Biochemist: How does a nanobody grip a surface that mixes acidic and basic side chains with small hydrophobic ones and exposed backbone? Our target is a putative Se/S carrier protein-like domain-containing protein from Bacillota.

Target: MLRKKSPRVVVTFHTTTAAMKTEQAAREHDVSGRLIPVPREITAGCGLAWSAPTEAEEALRALLSDIGVTAQNFHHLTI

Starting nanobody: QLQLVESGGGLVQAGGSLRLSCTASGSVYSMGWFRQGPGKEREFVAYIGLRRGTTYYADSVKGRFTISRDNAKNTLYLQMNSLKSEDTAVYYCAAASSRSSQGAVWGKGTRVTVSS

Co-folded model of the target and the binder:
Amino acid sequence: MLRKKSPRVVVTFHTTTAAMKTEQAAREHDVSGRLIPVPREITAGCGLAWSAPTEAEEALRALLSDIGVTAQNFHHLTI
Amino acid sequence: QLQLVESGGGLVQAGGSLRLSCTASGSVYSMGWFRQGPGKEREFVAYIGLRRGTTYYADSVKGRFTISRDNAKNTLYLQMNSLKSEDTAVYYCAAASSRSSQGAVWGKGTRVTVSS
């Protein structure tokens, strides 16, 4: 156990295409976060999720709206 | 260690304007403003991405507030126009130091009071 956990927003997607589109847009527009494997306790439409600091949630929601991605769910986890 | 220092808060009449500043002591990836009004939870105000200059605003401030940045001074600004009593809050600067930051770095806040 080498890294400290912190509060995160974890976004799940219906498709891998949606997850990849989100990563591309977030990199382009400097929205914090990264793709992670979906945590085992969560059931999702694809195996990738976007993990970001809780402080980035509103920018992330605006980003997703701008690129036409409908998130499956927003989860608030400590990871 | 990255530090953020806000300034520019004060007392202003409704309908007036105020400009907040936030100076960062080191490299930042993205920056934003949050606020906490009396008896309320902290809420998002505005966001700016630093390389492309992409901005997002809370609906409650769109058209009235403008976030901007002076890269040479490593300083974030919030221009607040057409102020309302509902804008009364402590305003916090927040920054991510990298794309993969676990959490934001926060300033100590600057108080804005909008009187009728």
């Amino acid at each position: 156990m080498l890294r400290k956990k912190s509060p995160r927003v974890v976004v799940t997607f219906h498709t891998t295409t949606a997850a990849m589109k989100t990563e591309q847009a977030a990199r382009e527009h400097d929205v914090s976060g990264r793709l992670i494997p979906v945590p085992r306790e969560i059931t999702a439409g694809c195996g990738l999720a976007w993990s970001a600091p809780t402080e980035a949630e509103e920018a992330l929601r605006a980003l997703l709206s701008d690129i036409g991605v409908t998130a499956q769910n927003f989860h608030h986890l400590t990871i | 260690q990255l530090q953020l220092v806000e300034s520019g808060g004060g007392l202003v009449q409704a309908g007036g304007s105020l400009r907040l500043s936030c100076t960062a002591s080191g490299s930042v990836y993205s920056m934003g403003w949050f606020r906490q009004g009396p008896g309320k939870e902290r809420e998002f105000v505005a966001y700016i991405g630093l390389r492309r200059g992409t901005t997002y605003y809370a609906d409650s401030v769109k058209g009235r507030f403008t976030i901007s940045r002076d890269n040479a001074k490593n300083t974030l600004y919030l221009q607040m126009n057409s102020l309302k009593s509902e804008d009364t809050a402590v305003y916090y600067c927040a920054a991510a130091s990298s794309r993969s930051s676990q959490g934001a770095v926060w300033g100590k806040g600057t108080r804005v009071t909008v009187s009728s």

Structural biologist: All structures and binding changes here are computed predictions, not measurements. Numbering is sequential along each chain, without an antibody scheme. Swaps are always in the binder, and each variant is compared with the parent, the best design so far.

Biochemist: What happens with S to Q at position 98 and R to N at position 99?

Structural biologist: The variant ranks far worse. S98 grazes target S32, while R99 rests against target R27 and pairs backbones with G33. No reliable pose emerges to explain the drop.

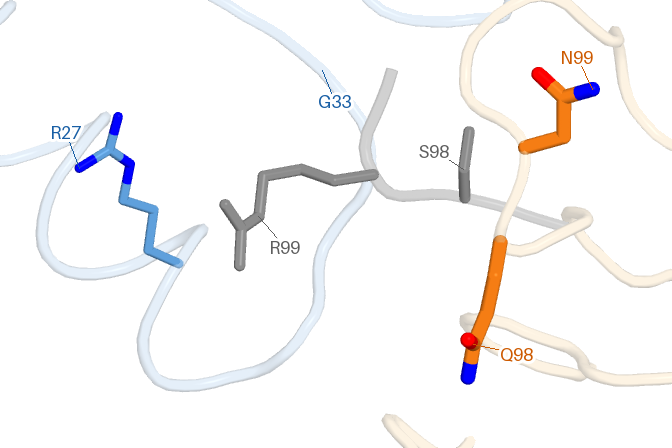
Swaps to Q98 and N99 overlaid on the parent's pose, with old side chains gray, new ones orange, and target R27 and G33 blue. Throughout, dashed lines are the polar contacts of just the one model drawn; some don't hold up in repeat predictions, and the text doesn't count them.

Biochemist: And Y to V at position 56, with Q to Y at position 102?

Structural biologist: The modelled interaction gets weaker. Valine still touches target A59 and A62 but loses L63 and the D66 hydrogen bond. Y102 gains packing against target R3 but gives up glutamine's bond to the target's I79 backbone. Either swap could be responsible.

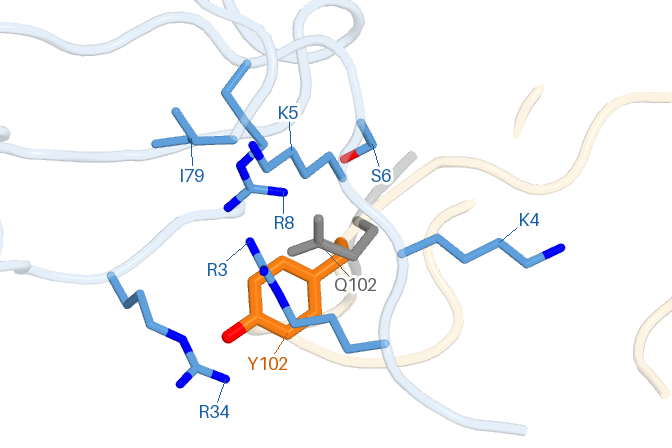
Q to Y at position 102, near target R3, S6, R8 and I79.

Biochemist: Y to H at position 29, plus G to K at position 49?

Structural biologist: That ranks far lower, with no dependable pose. Y29 lies against target D30, and G49 skims target H29 and D30, possibly leaving no room for lysine.

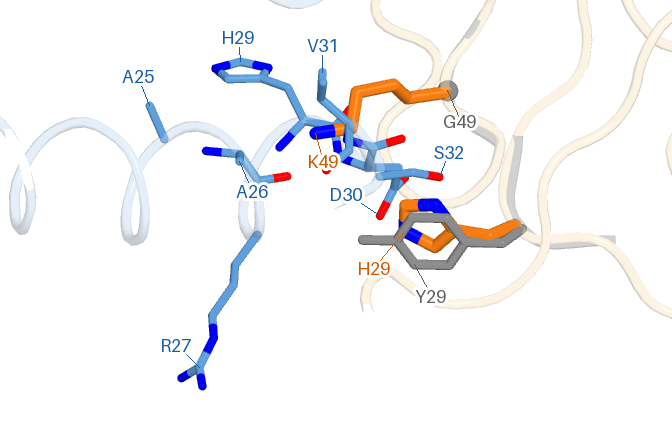
Swaps to H29 and K49, overlaid near target H29 and D30.

Biochemist: S to D at position 30, and Q to E at position 102?

Structural biologist: They are predicted to destabilize the complex greatly. S30 sits near target D30, so an acid might be repelled. Q102 bonds to target S6 and I79, and glutamate lacks its amide donor. The new geometry is uncertain.

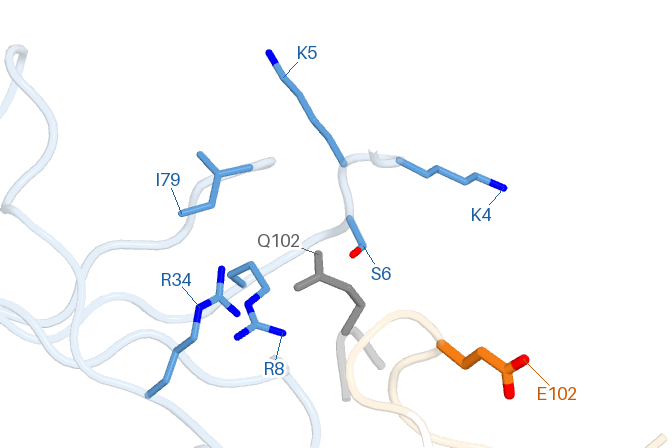
Q to E at position 102, overlaid near target S6, R8 and I79.

Biochemist: What about R to S at position 52 with R to Y at position 99?

Structural biologist: It ranks much worse, without a trustworthy pose. Serine cannot reproduce R52's salt bridge to target E28, though changing the side chain beside target R27 may also matter.

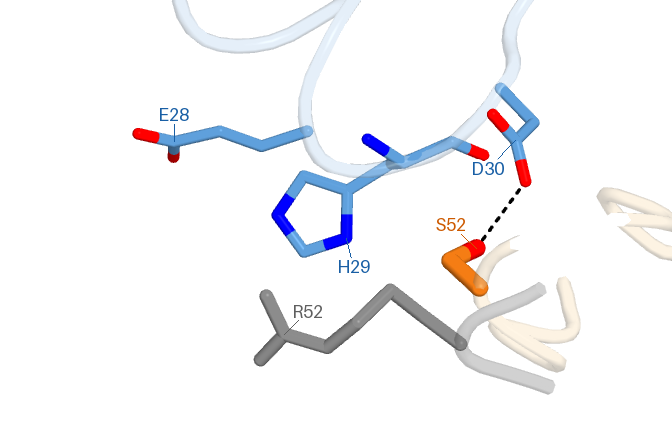
R to S at position 52, near target E28, H29 and D30.

Biochemist: S to K at position 101, and G to T at position 103?

Structural biologist: The modelled interaction gets much weaker. S101 bonds through its backbone to target R8, and G103 brushes target P53 and E55. Larger residues might distort this loop, but their placement is unresolved.

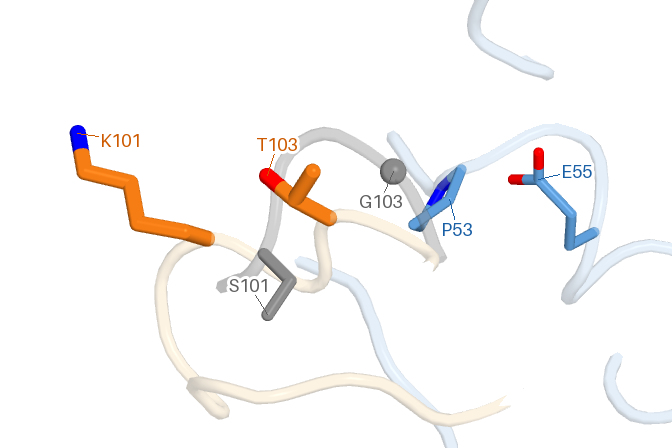
Swaps to K101 and T103, overlaid near target P53 and E55.

Biochemist: A to F at position 96, and R to P at position 99?

Structural biologist: This ranks better and becomes the parent. Where alanine hardly reaches target S32, phenylalanine spreads across S32, P53, E55 and A56. Proline keeps the backbone bond to target G33 and removes a positive charge beside target R27. Fuller packing and less repulsion could both help.

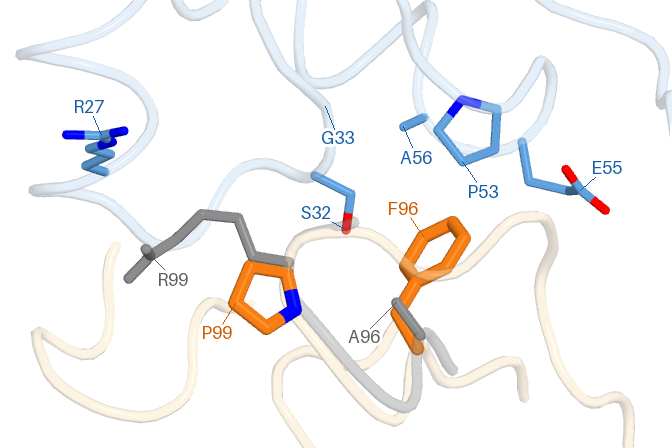
Swaps to F96 and P99, near target R27, G33, P53 and E55.

Biochemist: R to Q at position 51, with T to V at position 54?

Structural biologist: The pair ranks lower. Q51 keeps a backbone bond to target D30 but loses the salt bridge there and the bond to target R27. Valine still touches target H29 but lacks the hydroxyl that bonds to it. Binder R52 also loses its salt bridge.

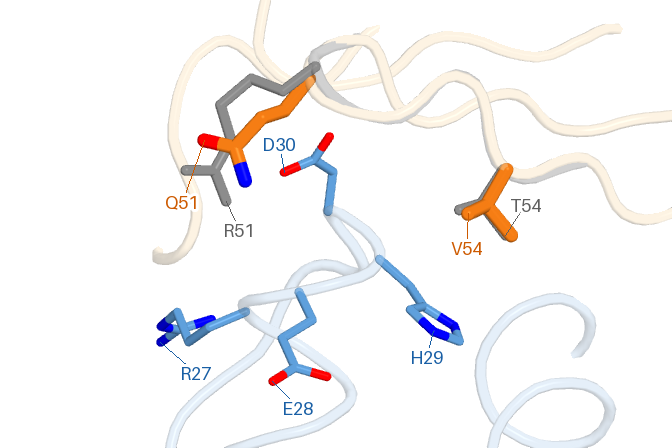
Swaps to Q51 and V54, near target R27, H29 and D30.

Biochemist: Y to S at position 47, and T to Q at position 54?

Structural biologist: That ranks far worse, and no pose is convincing. Y47 covers target V31 and A59 and bonds to D30's backbone, a span serine probably cannot match. T54's bond to target H29 is also at risk.

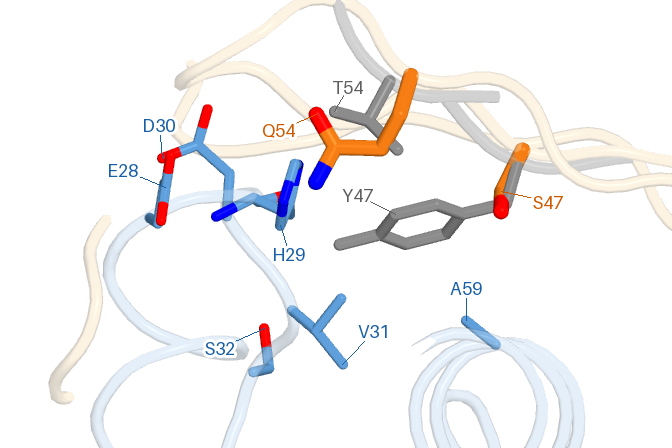
Swaps to S47 and Q54, overlaid near target H29, D30, V31 and A59.

Biochemist: How about Y to I at position 47 and R to Y at position 51?

Structural biologist: They are predicted to destabilize the complex substantially. Isoleucine scarcely reaches target A59 and loses the V31 packing and D30 hydrogen bond. Y51 retains only its backbone bond to target D30.

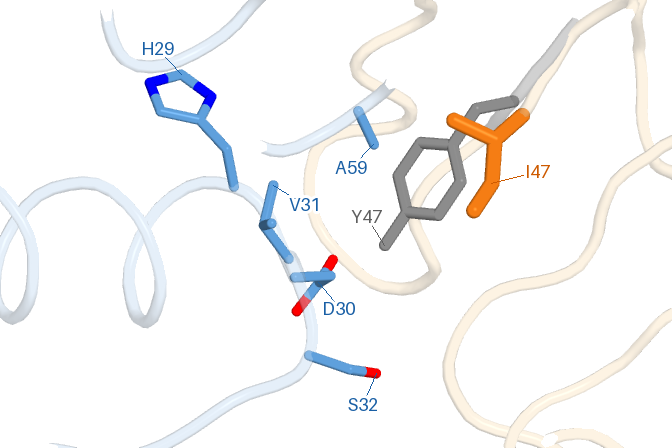
Y to I at position 47, near target D30, V31 and A59.

Biochemist: R to T at position 51, plus A to N at position 104?

Structural biologist: It ranks worse. Threonine trades the salt bridge to target D30 for a hydrogen bond and loses target R27. N104 still touches target E55 but lacks alanine's backbone bond to it. New contacts from binder S30 to target D30 apparently don't compensate.

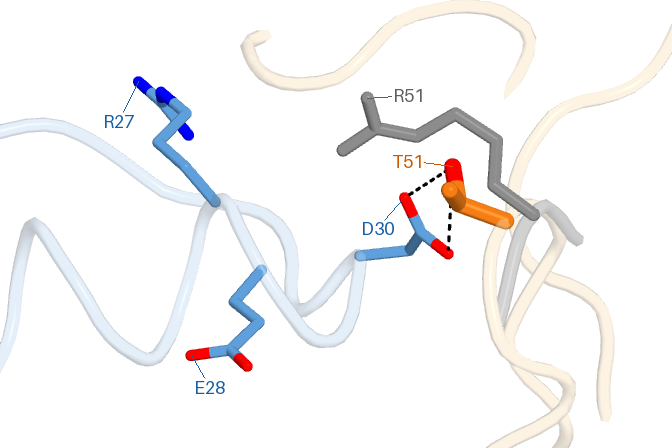
R to T at position 51, near target R27, E28 and D30.

Biochemist: R to E at position 51, and F to M at position 96?

Structural biologist: The modelled interaction gets far weaker. Glutamate may repel target D30, arginine's partner, and methionine may cover target S32 and P53 less well than a ring. Without a reliable pose, both are conjecture.

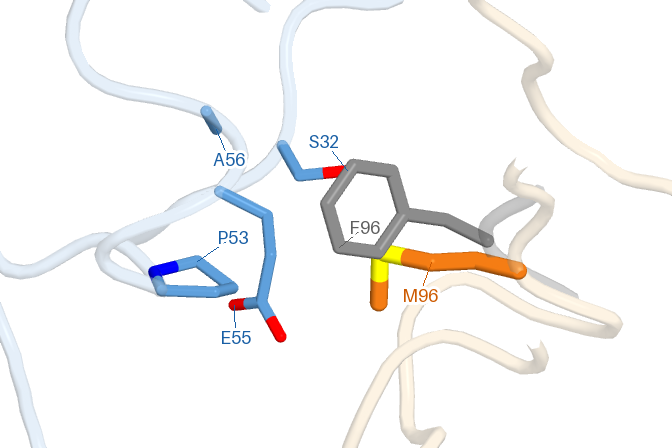
F to M at position 96, overlaid near target S32, P53, E55 and A56.

Biochemist: Y to Q at position 29, with R to S at position 51?

Structural biologist: This variant ranks higher and is the new parent. Q29 rests on target D30, as tyrosine does. Serine gives up the salt bridge but bonds to that aspartate through both backbone and hydroxyl. These contacts don't clearly explain the gain.

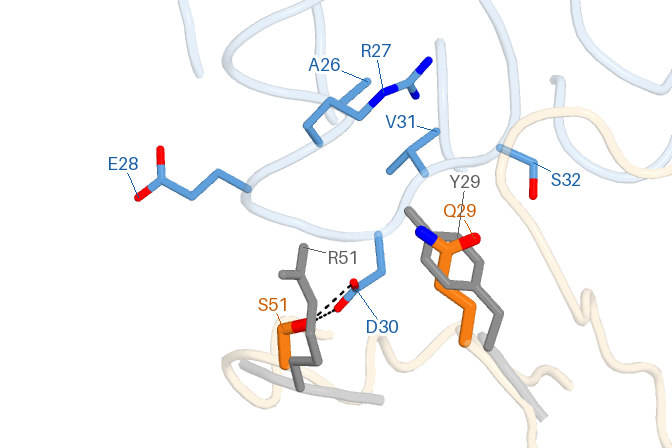
Swaps to Q29 and S51, near target R27, D30 and S32.

Biochemist: G to E at position 103, and A to L at position 104?

Structural biologist: That ranks much lower, with no settled pose. Both original residues are small and near target E55, so crowding or charge repulsion is plausible.

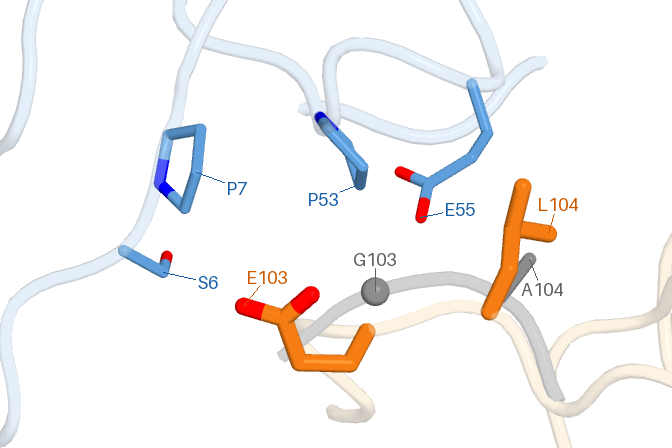
Swaps to E103 and L104, overlaid near target P53 and E55.

Biochemist: S to R at position 51, and P to R at position 99?

Structural biologist: The ranking is essentially unchanged, so the parent stays. R51 regains its salt bridge to target D30, while R99 loses proline's backbone bond to target G33 and finds no lasting partner. The effects may cancel.

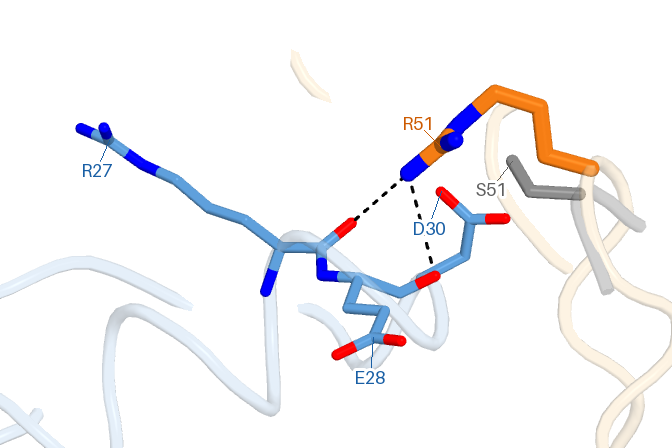
S to R at position 51, near target R27, E28 and D30.

Biochemist: What of Q to Y at position 29 with P to R at position 99?

Structural biologist: It ranks far worse. Position 29 keeps touching target D30, but the bond to target G33 goes, as does binder Y56's bond to target D66. The preceding variant loses both too, so they don't explain the size of the drop.

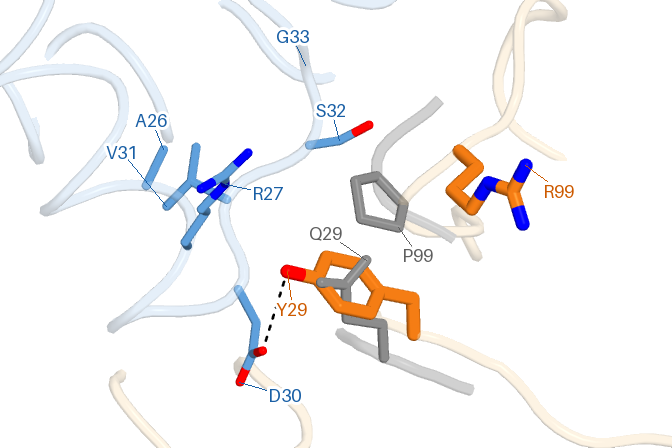
Swaps to Y29 and R99, near target R27, D30 and G33.

Biochemist: L to Y at position 50, and F to L at position 96?

Structural biologist: The modelled interaction gets much weaker, leaving the pose uncertain. Tyrosine might disturb position 50's backbone bond to target D30, and leucine might not match F96's packing over target S32 and P53.

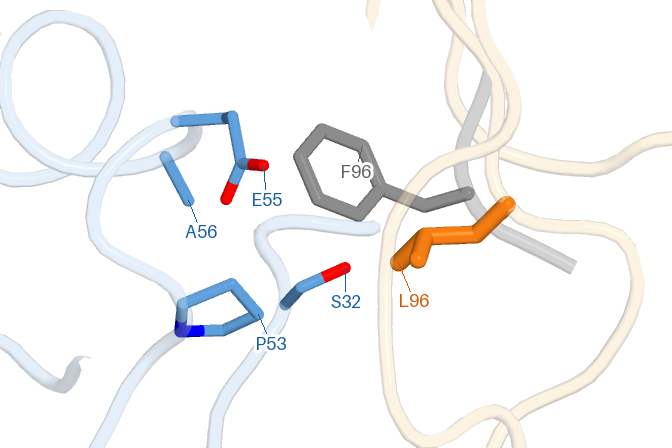
F to L at position 96, overlaid near target S32, P53, E55 and A56.

Biochemist: V to T at position 28, with Q to Y at position 29?

Structural biologist: They are predicted to stabilize the complex, and both carry forward. Y29 touches target S32 as well as D30, while neither residue at 28 makes lasting contact. Binder Y47 shifts its hydrogen bonding and reaches target A56, and binder Y56 gains target V31 but loses D66. Neither swap earns the credit alone.

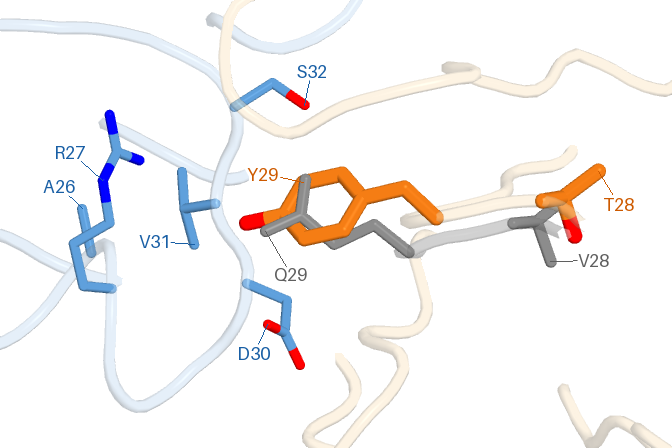
Swaps to T28 and Y29, near target D30, V31 and S32.

Biochemist: T to Q at position 54, and F to W at position 96?

Structural biologist: That ranks far lower. Glutamine touches target H29 without threonine's hydrogen bond. Tryptophan keeps target E55 but loses S32 and P53, suggesting that the larger ring fits poorly.

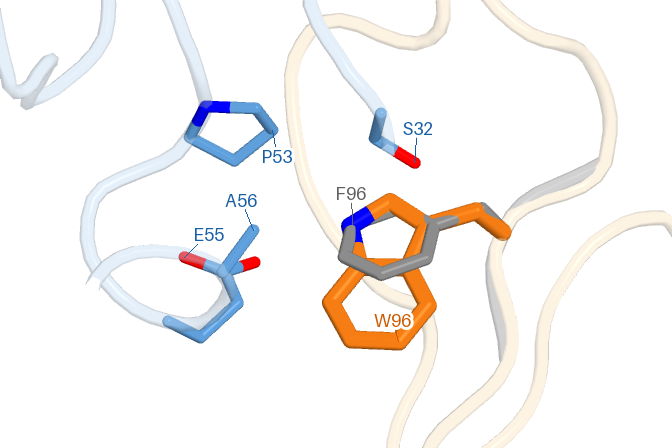
F to W at position 96, near target S32, P53, E55 and A56.

Biochemist: Which design ranks highest overall?

Structural biologist: The one carrying T28, S51, F96 and P99, which ranks far better than the start: QLQLVESGGGLVQAGGSLRLSCTASGSTYSMGWFRQGPGKEREFVAYIGLSRGTTYYADSVKGRFTISRDNAKNTLYLQMNSLKSEDTAVYYCAAFSSPSSQGAVWGKGTRVTVSS

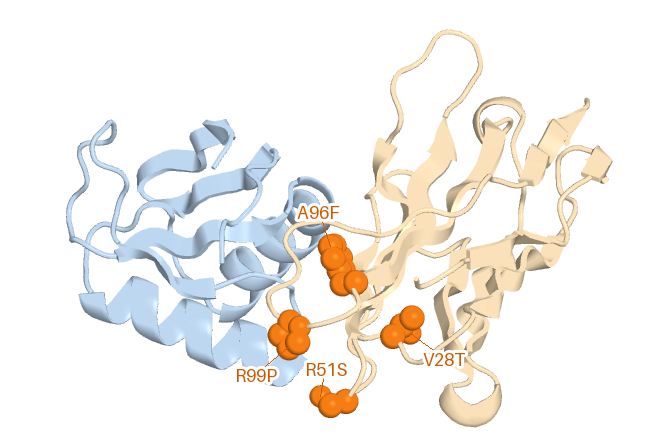
The final complex, with target pale blue, binder pale orange, and side chains differing from the start as orange spheres.

Biochemist: So what does this target want from a binder?

Structural biologist: The predictions favor fitted aromatic packing: Y47 and Y56 over target V31 and A59, and F96 over target S32, P53 and E55. Around target D30, they favor Y29's packing and hydrogen bonds from binder S30, Y47, L50 and S51, with no need for a salt bridge. Nearby, R52 supplies a positive charge for target E28, and T54 a hydroxyl for target H29. Uncharged P99 pairs backbones with target G33, while Q102's amide reaches target R3 and S6.

They disfavor acids near target D30, bulk at binder positions 49, 103 and 104, and replacing Y47 or F96. Because the swaps come in pairs, each single-position preference remains an inference.